# Fitting a nanobody to a CopG domain protein

The binder covers a helical surface of its target, a ribbon-helix-helix CopG domain-containing protein, where acidic side chains sit among leucines, an isoleucine and a methionine. All structures and binding outcomes here are computed predictions, not laboratory measurements.

Target sequence: MSTVLHRLSEEMGIEESELVSRGVRAYLRSELGKIEAQLYALCHKHGIKSIYELERAIEKGEVVESDVLDDLMRMDYLESEKTKLKNRLKDVK

Starting nanobody: QVQLVETGGGLVQAGGSLRLSCATSGFISSIAYSGWYRQAPGKERELVASILLSGRTMYADSVKGRFTISRDNAKNTISLEMNSLKPDDTAVYYCNITDVSNFGKSNWGQGTQVTVSS

Predicted structure:
Amino acid sequence: MSTVLHRLSEEMGIEESELVSRGVRAYLRSELGKIEAQLYALCHKHGIKSIYELERAIEKGEVVESDVLDDLMRMDYLESEKTKLKNRLKDVK
Amino acid sequence: QVQLVETGGGLVQAGGSLRLSCATSGFISSIAYSGWYRQAPGKERELVASILLSGRTMYADSVKGRFTISRDNAKNTISLEMNSLKPDDTAVYYCNITDVSNFGKSNWGQGTQVTVSS
């Protein structure tokens, strides 16, 4: 690990700490992209742009909650994970 | 097996308040979903309020602003505070939960009667 990092740092002319920082950001952005793709697929399945629109439809009685509960719980989980990843990205310098 | 017991129902004058409580027993990892439903005679069961794992809440338009759902994870209880009650709120109220570890299996209580007189 450290041998590869040191070699790459020398070859690329980037400080080791900056290379780590860039690597962490790239990883977090990749994970965020996966979550956003899953949220997009779920929203597309329901013809909505976000979980909020599905919640609104349920509140109006236009959608029966029990028919969509599994997807609703999945969207809820993914929205929470998205927020966590965005916060972690803000913490990386 | 998760067991649910609803309490807090009763007879109340229009404009009054009630607080329903749903106690859970048995093992629950975390509540992925909990909700209150109601059914009046001759009508279908309908959503009143629900709360998701993240804490996101939903309220039927007919109760929005008057009812508040809450969850106490330490006590494994779900509550529904009902204010400004109307005769149209008269129904049997049911609690429903889904455990994170057992998606696809809803657990229902026996219900508690709420009667709002004019």
């Amino acid at each position: 690990m450290s041998t590869v990092l040191h070699r790459l740092s020398e070859e690329m002319g980037i400080e080791e700490s900056e290379l780590v920082s860039r690597g962490v950001r790239a990883y977090l952005r990749s994970e965020l992209g996966k979550i956003e793709a899953q949220l997009y697929a779920l929203c597309h399945k329901h013809g909505i742009k976000s979980i909020y629109e599905l919640e609104r439809a349920i509140e109006k009685g236009e959608v029966v909650e029990s028919d969509v509960l599994d997807d609703l719980m999945r969207m809820d989980y993914l929205e929470s994970e998205k927020t966590k990843l965005k916060n972690r990205l803000k913490d990386v310098k | 097996q998760v067991q649910l017991v609803e309490t807090g129902g009763g007879l109340v004058q229009a404009g009054g308040s009630l607080r329903l409580s749903c106690a859970t027993s048995g093992f629950i990892s975390s509540i992925a979903y909990s909700g209150w439903y109601r059914q009046a005679p001759g009508k279908e069961r309908e959503l009143v309020a629900s709360i998701l794992l993240s804490g996101r809440t939903m309220y039927a338009d007919s109760v929005k602003g008057r009812f508040t759902i809450s969850r106490d994870n330490a006590k494994n209880t779900i509550s529904l505070e009902m204010n400004s009650l109307k005769p149209d709120d008269t129904a049997v109220y049911y609690c429903n939960i889904t455990d994170v570890s057992n998606f696809g299996k809803s657990n229902w209580g026996q219900g508690t009667q709420v009667t709002v007189s004019s």

Numbering runs sequentially along each chain, not by an antibody scheme. CDR1, CDR2 and CDR3 are the nanobody's binding loops. Each trial modifies the reference, the best design so far, and is compared with it.

## The CDR3 and CDR2 loops

Problem 1: Should I prioritize tyrosine in place of the binder's Gly104 when choosing what to make?

Solution: No particular reason; predicted binding is about unchanged. This CDR3 glycine only grazes target Asp70. Tyrosine adds a hydrogen bond to target Arg74 without evident benefit, so glycine stays.

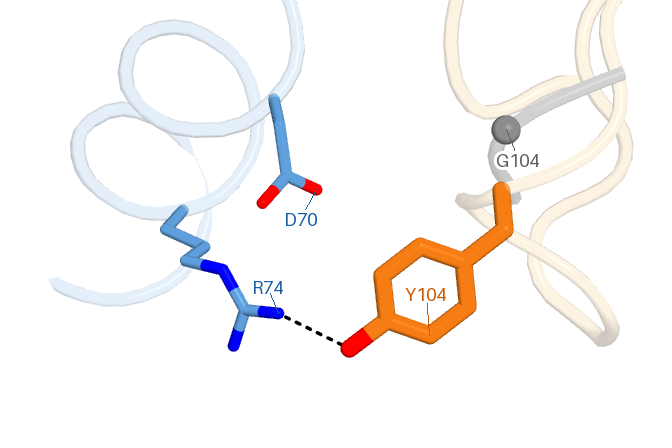
Tyrosine (orange) in place of Gly104 (gray), with target Asp70 and Arg74 (blue). Each close-up shows one of several predicted models, with close polar atoms joined by dashes; the text counts only contacts that most of the models share.

Problem 2: Does tyrosine in place of Arg56, in CDR2, reduce the binder's affinity?

Solution: No, it raises predicted affinity, and this becomes the reference. Arginine rests against target Ile51 and forms a salt bridge with Glu55. Tyrosine instead lies against Glu55 and hydrogen-bonds to Glu59. Elsewhere, binder Leu53 and Val100 gain contact with target Tyr77, while binder Tyr33 and Tyr37 lose hydrogen bonds to target Glu65, so the benefit may involve a wider resettling.

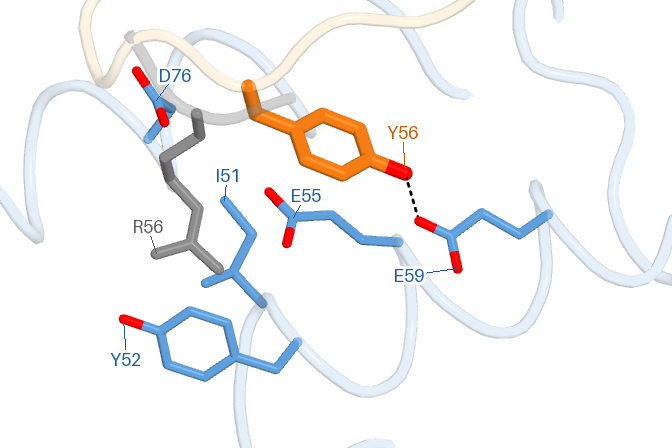
Tyrosine in place of Arg56, with target Ile51, Glu55 and Glu59.

Problem 3: With histidine in place of Leu53, in CDR2, is the binder a weaker or stronger partner?

Solution: Apparently neither, as modelled, so leucine stays. Both side chains touch target Tyr77, and the hydrogen bond to target Asp76 persists, as a backbone bond readily can.

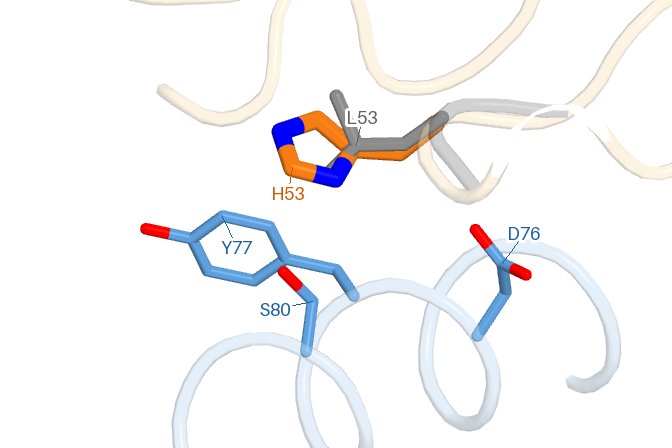
Histidine in place of Leu53, with target Asp76, Tyr77 and Ser80.

Problem 4: Is lysine in place of the binder's Tyr56 a downgrade?

Solution: Yes, a predicted downgrade. Lysine restores the salt bridge to target Glu55 but gives up the ring's packing and the hydrogen bond to Glu59. Tyrosine stays, having outdone both arginine and lysine, which suggests that fit matters more here than opposite charge.

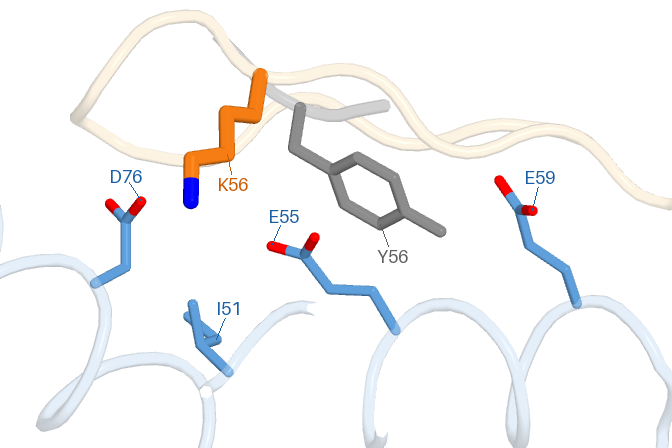
Lysine in place of Tyr56, with target Glu55 and Glu59.

Problem 5: Does tyrosine in place of Phe103, in CDR3, enhance affinity?

Solution: No, predicted affinity is greatly diminished. Phenylalanine nestles against target Met73, Arg74 and Tyr77, whereas tyrosine keeps only Arg74. The added hydroxyl may be hard to accommodate in this largely nonpolar contact.

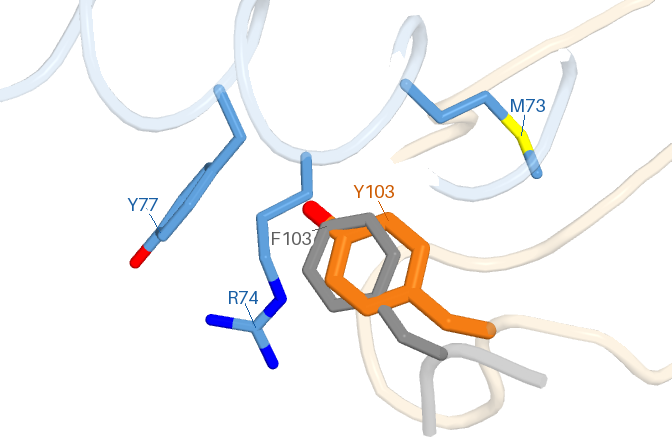
Tyrosine in place of Phe103, with target Met73, Arg74 and Tyr77.

## The target from Glu65 to Tyr77

Problem 6: Should I prioritize asparagine in place of Ser50, in CDR2?

Solution: No, deprioritize it; predicted binding falls sharply. Both residues hydrogen-bond to target Glu65, and binder Tyr33 and Tyr37 even regain their bonds to it. However, binder Leu52 loses contact with target Met73, and binder Met58 with Glu65. Perhaps the larger side chain unsettles nearby packing.

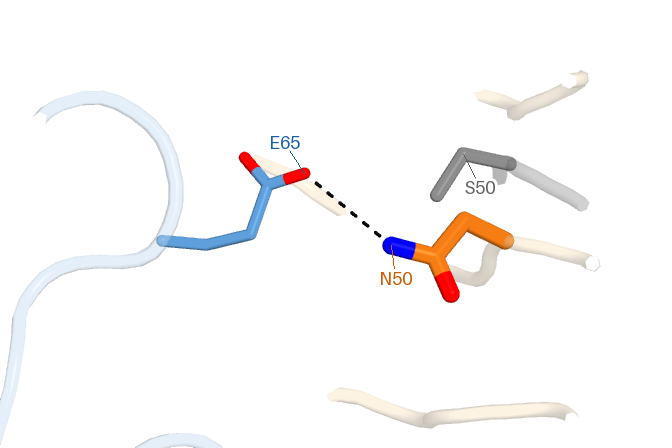
Asparagine in place of Ser50, with target Glu65.

Problem 7: Do serine in place of Leu53 (CDR2) and proline in place of Val100 (CDR3) reduce affinity?

Solution: Yes, predicted affinity drops steeply. Both original residues lean on target Tyr77, and the variant has no reliable bound arrangement. Lost nonpolar contact or a loop constrained by proline could be responsible, but the swaps cannot be judged separately.

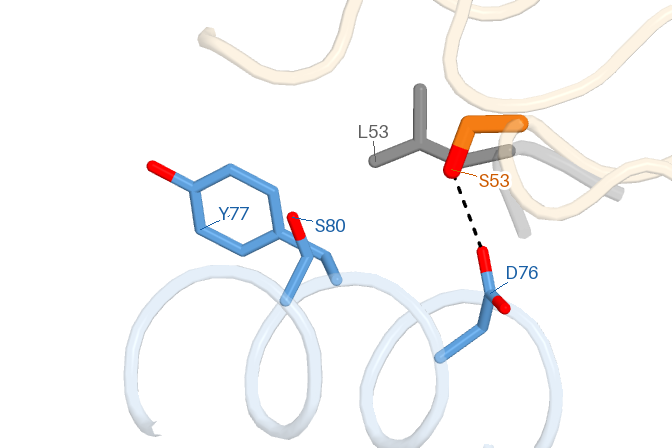
Serine in place of Leu53, with target Asp76, Tyr77 and Ser80.

Problem 8: Does tyrosine in place of Leu52, in CDR2, make a weaker or stronger partner?

Solution: Stronger, the prediction suggests, and this becomes the reference. Tyrosine keeps leucine's contacts with target Leu72, Met73 and Asp76, adds Leu69 and hydrogen-bonds to Glu65, although binder Met58 lets go of Leu72. A ring with a polar tip seems well suited to a greasy patch bordered by an acid.

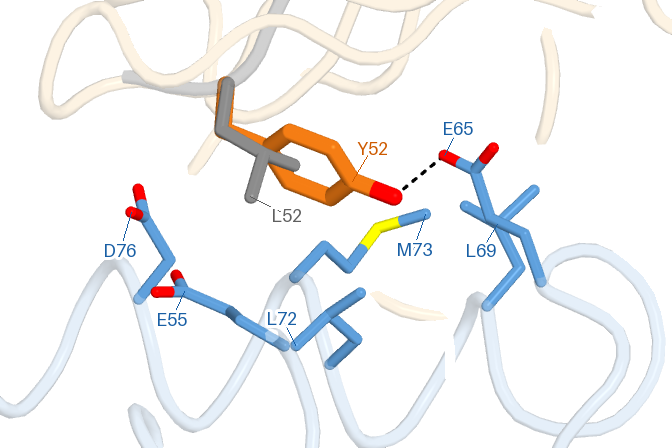
Tyrosine in place of Leu52, with target Glu65, Leu69, Leu72, Met73 and Asp76.

Problem 9: Should arginine in place of both Ser50 and Val100 on the binder count as a downgrade?

Solution: Yes, a large predicted downgrade. In the reference, serine bonds to target Glu65 and valine touches target Tyr77; the variant cannot be placed with confidence. Long charged side chains may crowd these sites despite the nearby acids, though either swap could be responsible.

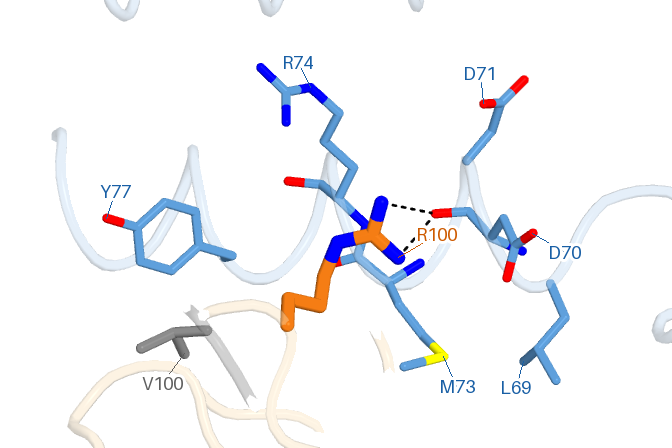
Arginine in place of Val100, with target Met73, Arg74 and Tyr77.

## CDR1 and the patch around target Met73

Problem 10: Does alanine in place of Ser34, in CDR1, enhance affinity?

Solution: No, computed affinity is comparable. Neither residue makes lasting contact with the target, and serine stays.

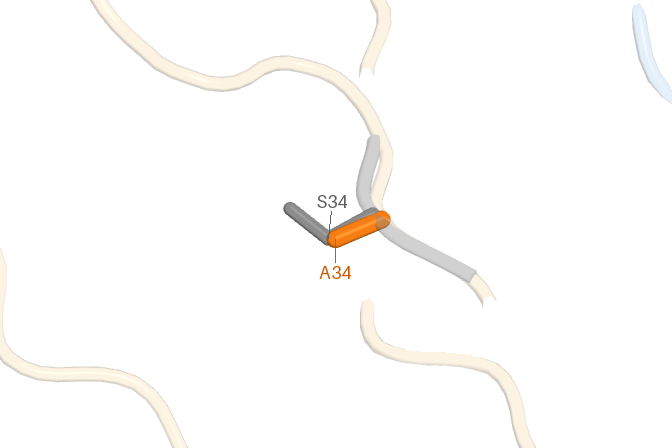
Alanine in place of Ser34, with no target residue near enough to draw.

Problem 11: Is serine in place of the binder's Tyr33 worth prioritizing?

Solution: No; expected binding falls a long way. Tyrosine spans target Leu69 and Met73, while serine reaches only Met73. Binder Ala32 picks up contact with Met73, but that apparently cannot replace the ring's coverage.

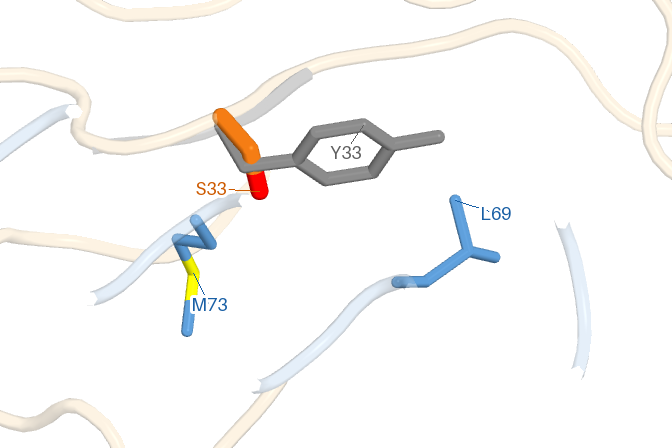
Serine in place of Tyr33, with target Leu69 and Met73.

Problem 12: Does the binder lose affinity with glutamate in place of its Tyr33 and arginine in place of its Tyr52?

Solution: Yes, the predicted loss is large. Both rings cover target Leu69 and Met73, and the variant finds no convincing placement. Charges probably suit this nonpolar patch poorly, though each swap's share is unknown.

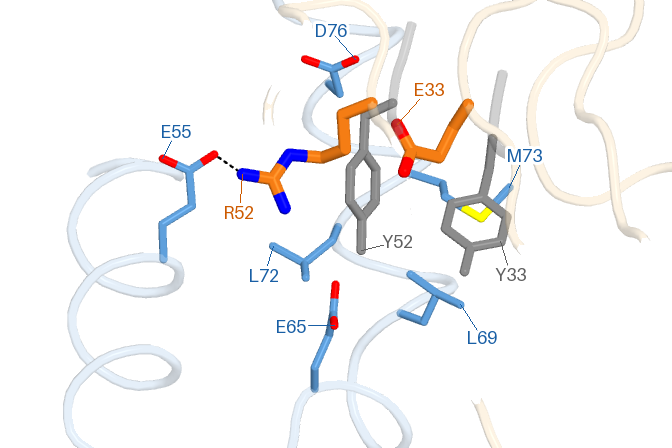
Glutamate in place of Tyr33 and arginine in place of Tyr52, with target Glu65, Leu69 and Met73.

## CDR2 and the helix around target Ile58

Problem 13: With glutamate in place of its Tyr56, is the binder a weaker or stronger partner?

Solution: Much weaker, by prediction. Tyrosine engages target Glu55 and Glu59, whereas the variant's contacts are too uncertain to read. Repulsion from those two acids is a likely cause.

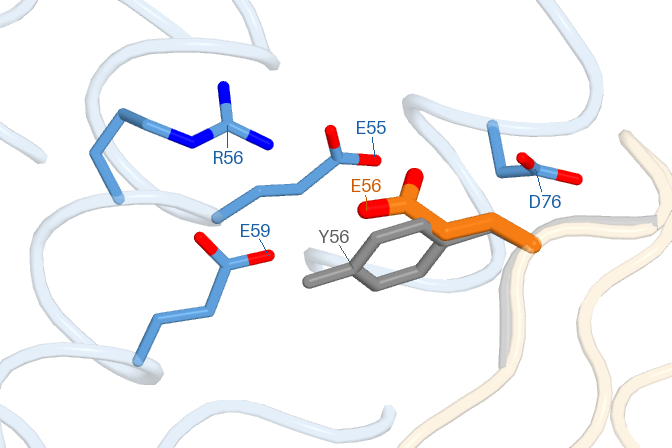
Glutamate in place of Tyr56, overlaid on the reference's pose, with target Glu55 and Glu59.

Problem 14: Are leucine in place of Met58 (CDR2) and leucine in place of Asp99 (CDR3) together a downgrade?

Solution: No, a predicted upgrade, and both enter the reference. Binder Leu58 keeps methionine's contacts with target Ile58 and Glu65 but drops Glu59, and binder Leu53 loses target Tyr77. Position 99 has no consistent target contact before or after. These contacts do not explain the gain, and neither swap can take sole credit.

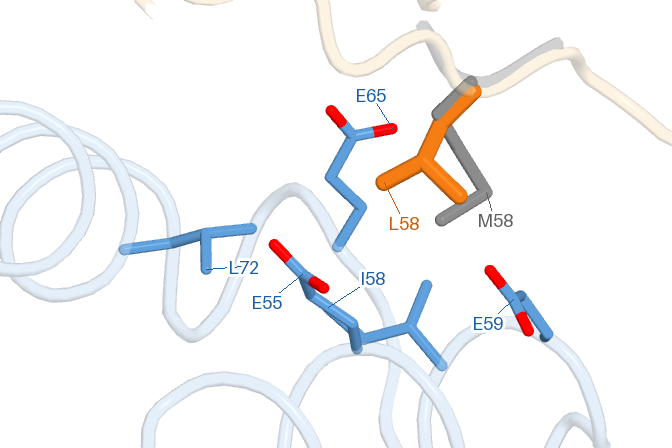
Leucine in place of Met58, with target Ile58, Glu59 and Glu65.

## Around target Met73 and Arg74

Problem 15: Does leucine in place of the binder's Phe103 enhance affinity?

Solution: No, modelled affinity is comparable, so phenylalanine stays. Leucine loses target Met73 but holds Arg74 and Tyr77, while binder Ala32 gains Met73. Given tyrosine's earlier result, a nonpolar side chain reaching Tyr77 may matter more than an aromatic ring.

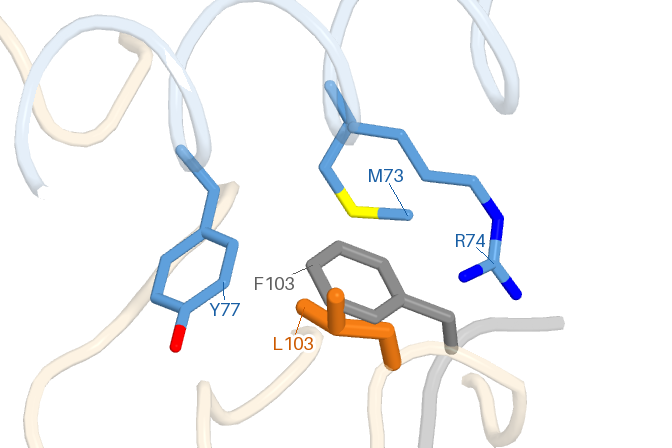
Leucine in place of Phe103, with target Met73, Arg74 and Tyr77.

Problem 16: Should I prioritize glutamate in place of Ala32, in CDR1?

Solution: No; predicted binding falls sharply. Alanine just brushes target Met73. Glutamate presses against it, but binder Phe103 loses both Met73 and Arg74, suggesting that the larger, charged residue disrupts CDR3 packing.

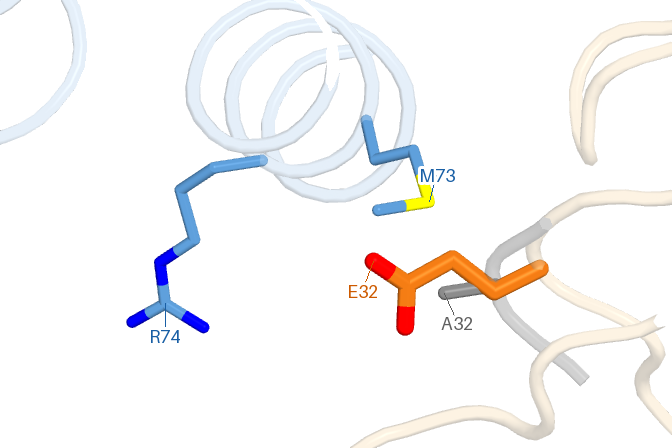
Glutamate in place of Ala32, with target Met73 and Arg74.

## Between target Ile58 and Glu65

Problem 17: Does glutamate in place of the binder's Leu58 reduce affinity?

Solution: Yes, it greatly reduces predicted affinity. Leucine sits against target Ile58 and Glu65, while the variant yields no trustworthy bound structure. An acid here plausibly sacrifices nonpolar contact and repels target Glu59 and Glu65.

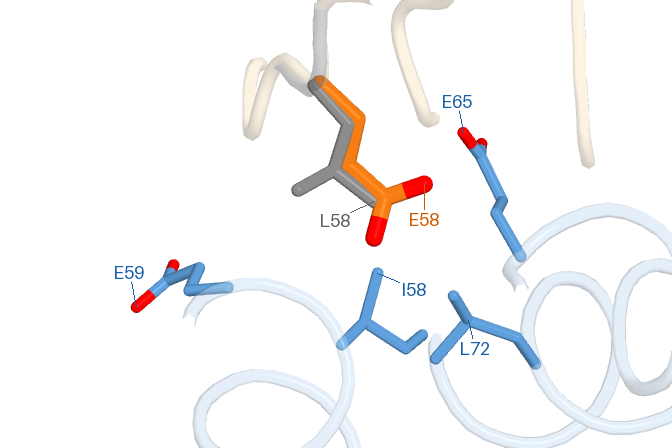
Glutamate in place of Leu58, overlaid on the reference's pose, with target Ile58, Glu59 and Glu65.

## The whole interface

The best design comes from trial 14 and is predicted to bind far better than the start. It carries tyrosine in place of both Leu52 and Arg56, and leucine in place of both Met58 and Asp99.

Final nanobody: QVQLVETGGGLVQAGGSLRLSCATSGFISSIAYSGWYRQAPGKERELVASIYLSGYTLYADSVKGRFTISRDNAKNTISLEMNSLKPDDTAVYYCNITLVSNFGKSNWGQGTQVTVSS

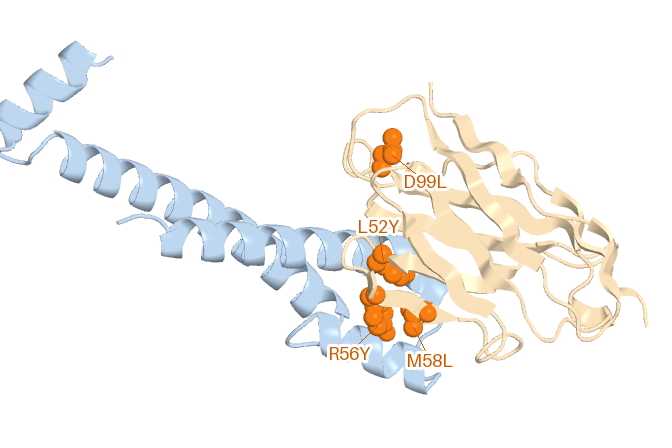
The final complex, with the target pale blue, the binder pale orange and side chains changed from the start as orange spheres.

The predictions favor broad coverage of target Leu69, Leu72 and Met73, supplied by binder Tyr33 and Tyr52. They also favor neutral hydrogen-bond donors facing the target's acids: binder Ser50 and Tyr52 at Glu65, Tyr56 at Glu59, and Ser54 and the CDR2 backbone at Asp76. Nonpolar binder residues complete the interface, with Leu58 against target Ile58, and Val100 and either phenylalanine or leucine at 103 against target Tyr77.

On the binder, the predictions argue against glutamate at 32, 56 or 58, enlarging Ser50, shrinking Tyr33 to serine, or adding a hydroxyl to Phe103. Positive charge offers no shortcut in the variants tried. Acidic as this surface is, it appears to prefer close packing with well-placed, uncharged polar groups.